The nanobody in this case covered a mostly helical face of the bacterial ribonuclease VapC, together with the adjoining loops and a short stretch of strand. That surface mixed hydrophobic side chains with charged ones.

Target sequence: MSFVLDASVVVAWLLDDEDDPVARAVLERLASEAALVPQAWHVEVRSALLGAERRGRLQPAQADDCLGRARELPVQTDSSPDLDRAFALARARRLSVYDALYLELALRTGTPLATLDRALTGAARAESVGLVRGSTSPDSA

Starting nanobody sequence: EVQLVESGGGLVQAGESLRLSCAASGSIAYALLVGWYRQPPGKQREGVAAIFFTGLTIYAESVKGRFAISKANAKNTVYLQMNSLRPEDTAVYYCKVARSNDEYWGQGTQVTVSS

Positions are numbered sequentially along each chain, without an antibody numbering scheme. All structures and outcomes were computed, with each effect obtained by comparing the scores of predicted interfaces, and nothing was measured. Each round made one replacement in the reference, meaning the best design up to that point.

The first round changed N to L at position 101, in the binder's CDR3, where the asparagine lay against target P74. The replacement was computed to be favorable, and it entered the reference. The leucine kept P74 and also reached target Q76, although binder Y30 let go of target E72. A nonpolar side chain probably suited the proline ring better than an amide did.

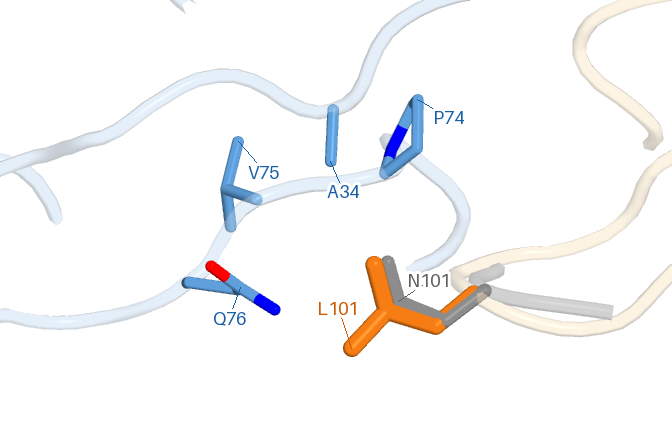
N to L at position 101 beside target A34, P74, V75 and Q76, with the old side chain gray, the new one orange and target residues blue. Each close-up shows one of several predicted models, with close polar atoms joined by dashes; the discussion ignores those that don't recur across predictions.

Round 2 changed F to Y at position 52 in CDR2, where the ring rested on L27, E28 and A31 of a target helix. Predicted affinity fell steeply, and the phenylalanine stayed. The variant could not be placed reliably on the target, so no contacts showed what the added hydroxyl had done.

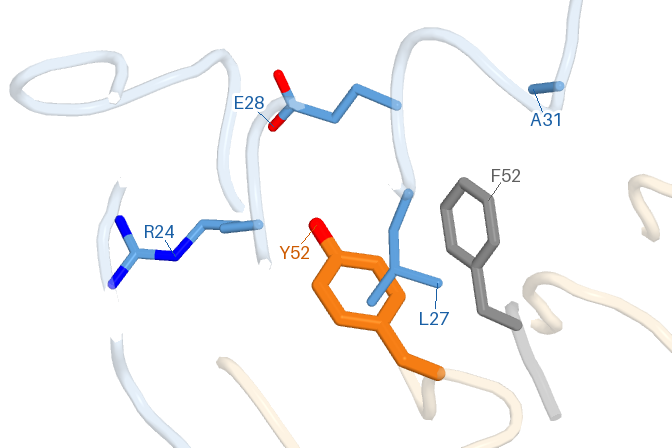
F to Y at position 52, with target R24, L27, E28 and A31.

The neighboring binder residue, which touched target W13, R69 and L73, was replaced in round 3: F to Q at position 53. The variant was far inferior by the score and was discarded. It had no dependable binding geometry. A flexible, polar amide was presumably a poor substitute for a ring among tryptophan and leucine side chains.

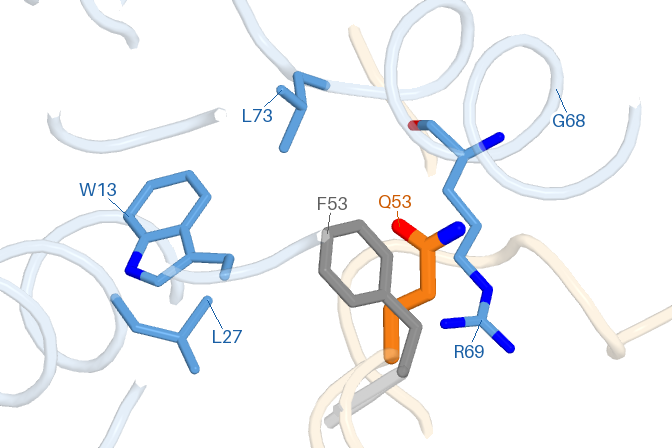
F to Q at position 53, with the variant laid onto the earlier design's pose, near target W13, L27, G68, R69 and L73.

Round 4 changed L to Y at position 101, where the leucine met target P74 and Q76. This design was expected to be a much weaker binder, so the leucine remained. No convincing complex emerged. The large ring and its hydroxyl may have been hard to accommodate beside the target strand.

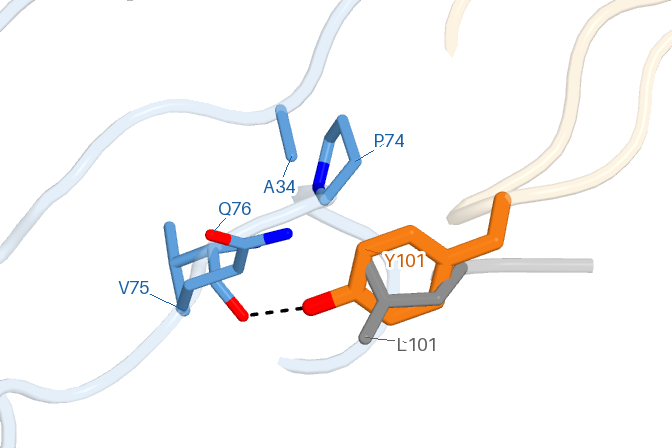
L to Y at position 101, with target A34, P74, V75 and Q76.

In round 5 the same leucine, still against target P74 and Q76, underwent another replacement, L to P at position 101. Predicted affinity decreased, and the reference was unchanged. The proline made no lasting contact, binder S100 lost its backbone hydrogen bond with target E72, and binder Y30 lost target R69. Proline's constrained backbone probably reshaped the loop and disturbed its neighbor.

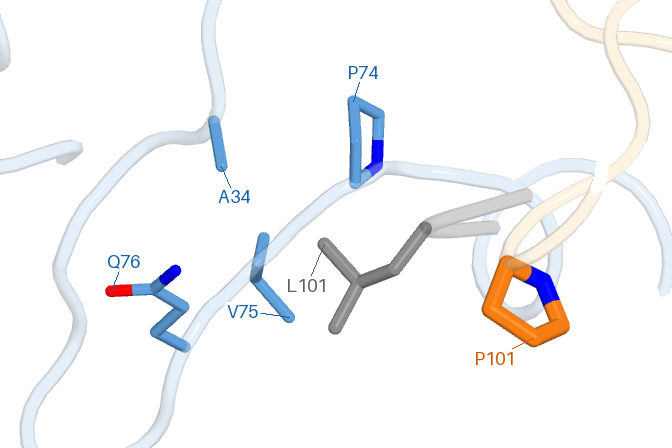
L to P at position 101, with target A34, P74, V75 and Q76.

Round 6 changed F to V at position 53, removing the ring that touched target W13, R69 and L73. The replacement was computed to be strongly unfavorable and was dropped, and the binder's placement became uncertain. Since valine is nonpolar, hydrophobicity alone appeared insufficient here, and the reach or flat shape of the ring seemed to matter too.

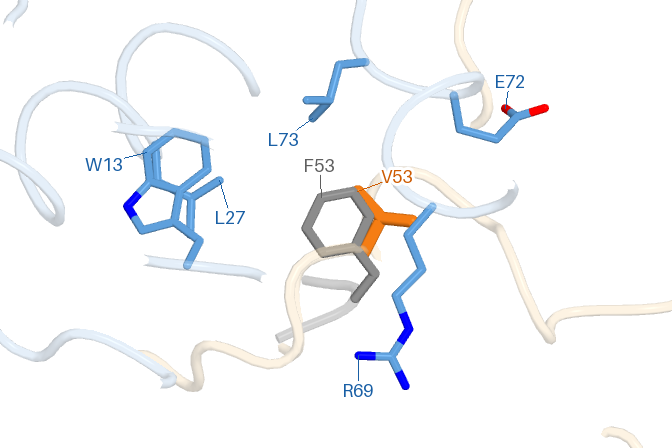
F to V at position 53, with target W13, L27, R69, E72 and L73.

Round 7 changed S to G at position 100 in CDR3, where the serine's backbone was hydrogen bonded to the backbone of target E72. Predicted affinity rose, and the glycine was carried forward. The same bond persisted and nothing new appeared, so the contacts did not explain the gain. They did show that this link needed no side chain.

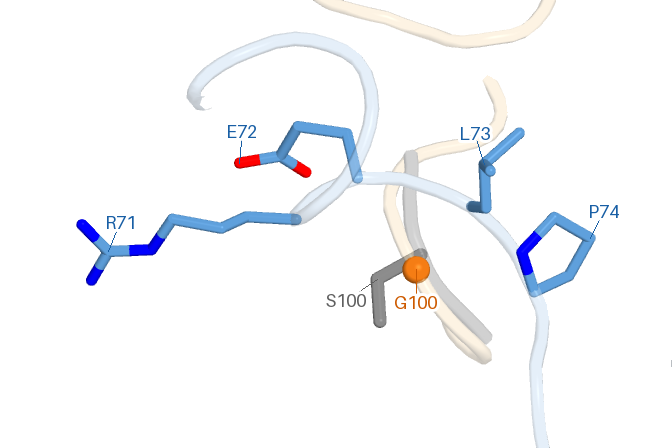
S to G at position 100, with target R71, E72, L73 and P74.

The replacement in round 8 was F to R at position 52, whose ring covered target L27, E28 and A31. By the score the variant was far inferior, and it was set aside without a trustworthy model of the complex. Although arginine could in principle pair with E28, a charged group was probably ill suited to covering the leucine and alanine.

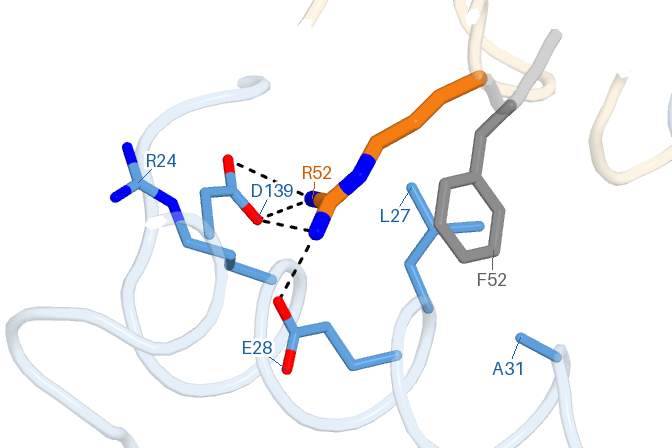
F to R at position 52, with target R24, L27, E28, A31 and D139.

Round 9 changed F to D at position 53, which in the current reference lay against target R69 and L73. Predicted affinity decreased sharply, and the phenylalanine was retained. The prediction settled on no reliable arrangement. Any attraction to R69 was apparently outweighed by losing the ring and putting a carboxylate near hydrophobic residues.

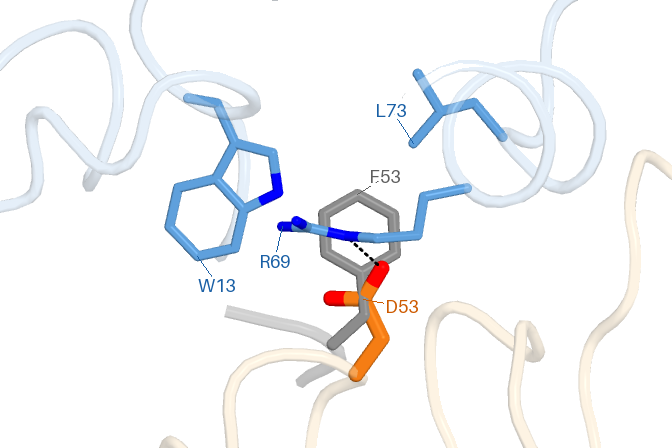
F to D at position 53, with target W13, R69 and L73.

Round 10 repeated F to Y at position 52, now in a reference carrying G100, with the phenylalanine still on target L27, E28 and A31. The variant was expected to be a weaker binder, though by a smaller margin than before, and was not kept. This time the tyrosine touched the same residues, and binder Y30 regained target E72. The contacts left the loss unexplained, but the hydroxyl may have given up water without finding a partner.

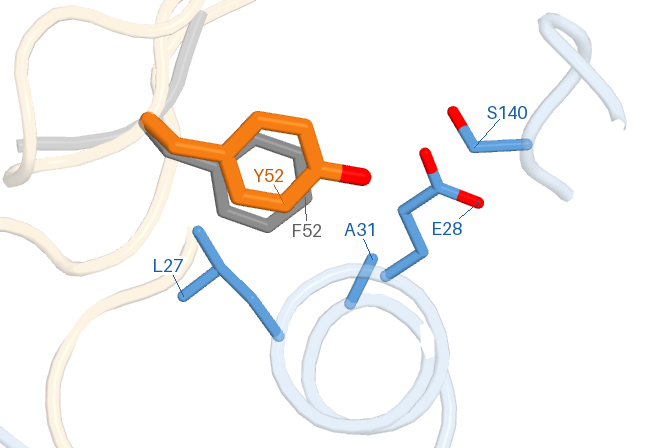
F to Y at position 52, with target L27, E28, A31 and S140.

Round 11 changed A to K at position 98, a CDR3 site that had no persistent contact with the target. Predicted affinity increased, and the lysine joined the reference. It lay against target P74 and hydrogen bonded to the backbone of target L30, A31 and E33, where a helix ended. The last turn of a helix exposes carbonyl oxygens, and a positive amino group on a long side chain was likely well placed to cap them.

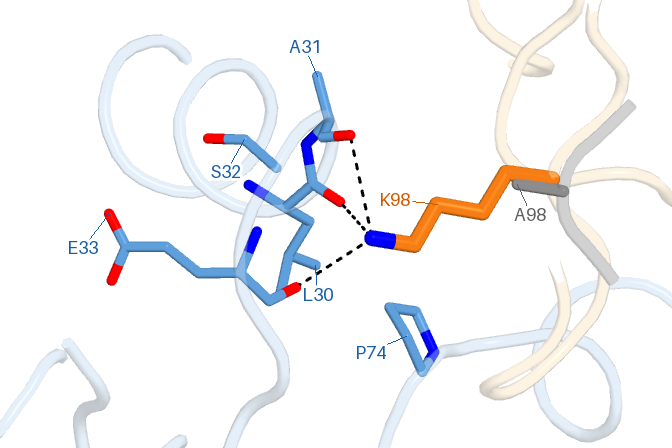
A to K at position 98, with target L30, A31, S32, E33 and P74.

Round 12 changed K to Y at position 98, removing the lysine that bonded to the helix end and touched target P74. This was computed to be unfavorable, so the lysine stayed. The tyrosine kept P74 but made none of the hydrogen bonds, while binder Y30 picked up target E72. The comparison suggested that the lysine's value lay chiefly in its charged tip.

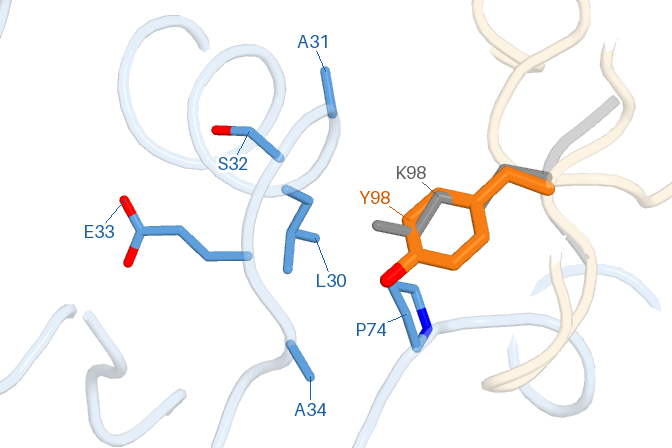
K to Y at position 98, with target L30, A31, S32, E33, A34 and P74.

In CDR1, round 13 changed L to F at position 32, where the leucine touched target L30 and P74. The variant was superior by the score and became the reference. The ring kept both partners and added target L27 and L73. Binder F53 also gained target L14 and L27, and binder K96 formed a hydrogen bond to the backbone of target A31. The larger side chain probably filled a hydrophobic hollow and helped its neighbors seat more closely.

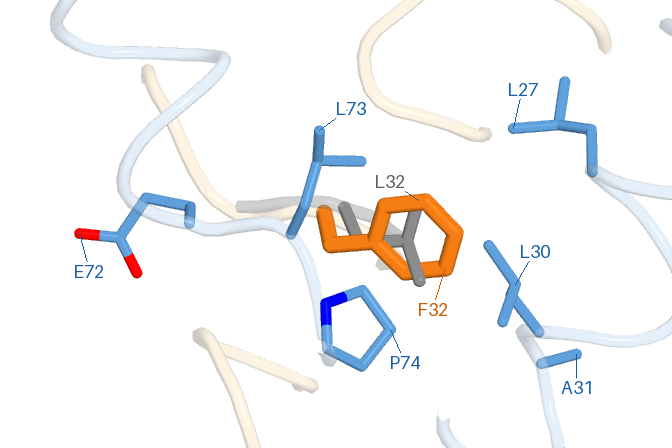
L to F at position 32, with target L27, L30, A31, E72, L73 and P74.

Round 14 changed F to Y at position 53. By then the phenylalanine contacted target W13, L14, L27, R69 and L73 and had a backbone hydrogen bond to R69. Predicted affinity fell, and the replacement was rejected. The tyrosine hydrogen bonded to the backbone of R69 and lay against R69 and E72, but it lost all its hydrophobic partners. Binder F52 lost target E28, and binder F32 gained target E72. The hydroxyl seemingly kept the ring out of the nonpolar cluster.

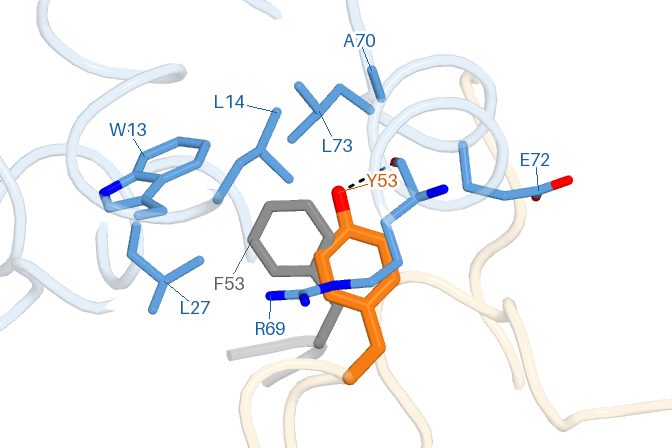
F to Y at position 53, with target W13, L14, L27, R69, A70, E72 and L73.

Round 15 changed G to W at position 100, where the glycine made only its backbone bond with target E72. Predicted affinity was essentially unchanged, and the glycine remained. The tryptophan preserved that bond, rested on E72 and hydrogen bonded to the backbone of target V75, but binder L101 lost a contact it had acquired with V75. Gains and losses may have canceled, and the site evidently had room for a large side chain.

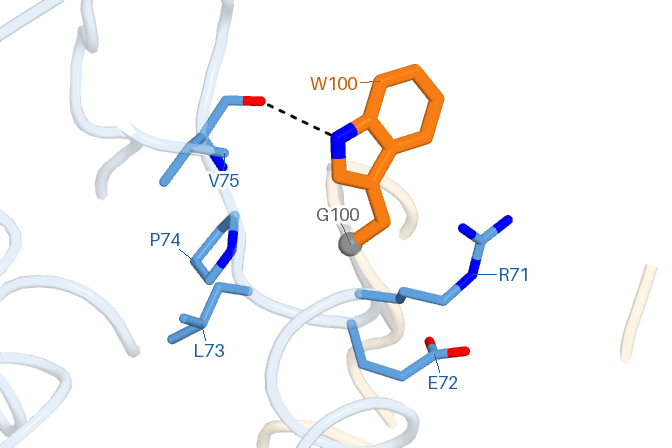
G to W at position 100, with target R71, E72, L73, P74 and V75.

Round 16 changed F to V at position 32, whose ring spanned target L27, L30, L73 and P74. The result was inferior by the score and was not adopted. The valine reached only P74, binder K98 lost its bond to target A31, and binder Y30 gained target E72. Across valine, leucine and phenylalanine, larger side chains touched more of the hollow, which supported the idea that filling it mattered.

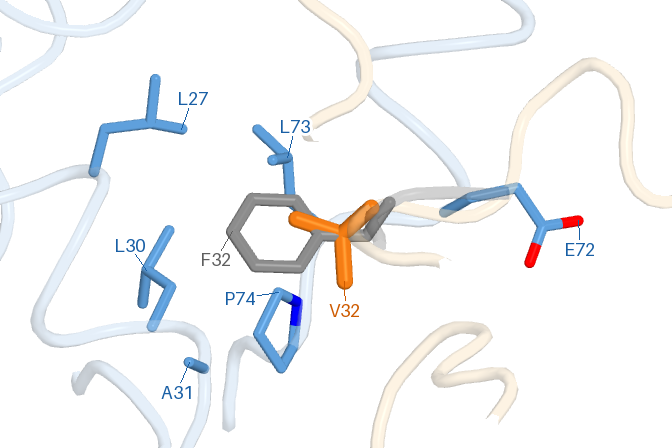
F to V at position 32, with target L27, L30, A31, E72, L73 and P74.

Round 17 changed L to F at position 101, where the leucine lay along target P74, V75 and Q76. The design was expected to be a weaker binder, and the leucine was kept. The ring held those contacts and added target A34, but binder K96 lost its bond to target A31 and binder K98 its bond to target E33. Its bulk probably displaced the loop from the helix end, consistent with the earlier result for tyrosine.

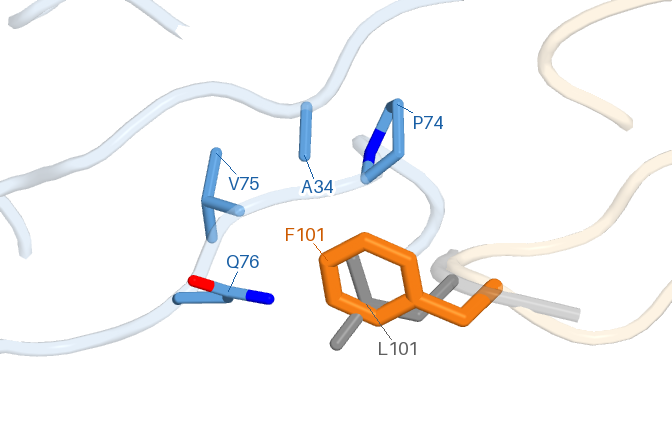
L to F at position 101, with target A34, P74, V75 and Q76.

The best design overall was the reference established in round 13. It combined L to F at position 32, A to K at position 98, S to G at position 100 and N to L at position 101. Its interface was predicted with confidence, and it was far superior to the starting design by the score.

Final nanobody sequence: EVQLVESGGGLVQAGESLRLSCAASGSIAYAFLVGWYRQPPGKQREGVAAIFFTGLTIYAESVKGRFAISKANAKNTVYLQMNSLRPEDTAVYYCKVKRGLDEYWGQGTQVTVSS

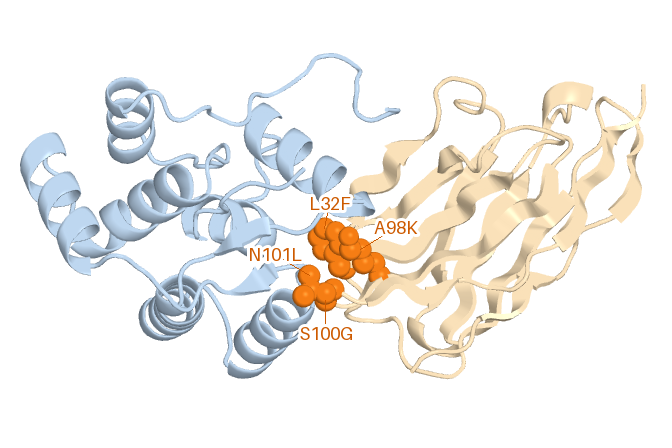
The whole final complex, with the target pale blue, the binder pale orange and the side chains that differ from the start as orange spheres.

Against this target, the predictions favored a core of phenylalanines on the binder: F32 in the hollow formed by target L27, L30, L73 and P74, F53 in the adjoining cluster around target W13 and L14, and F52 on the helix bearing target L27 and A31. They disfavored smaller side chains at positions 32 and 53, and polar or charged ones at 52 and 53, where even tyrosine's added hydroxyl lowered predicted affinity.

Around that core, the predictions favored lysine at binder position 98 to engage the backbone at the target's helix end, and leucine at 101 along target P74 to Q76, with aromatic rings best avoided at both sites and proline at 101. Position 100 served through its backbone bond to target E72, with glycine preferred to serine and about equal to tryptophan. Binder Y30, on target D65, G68 and R69, and the salt bridge from binder R99 to target E72 also belonged to the final interface but were never varied. Additional contacts were favored only where they left the hydrophobic core and the backbone hydrogen bonds in place.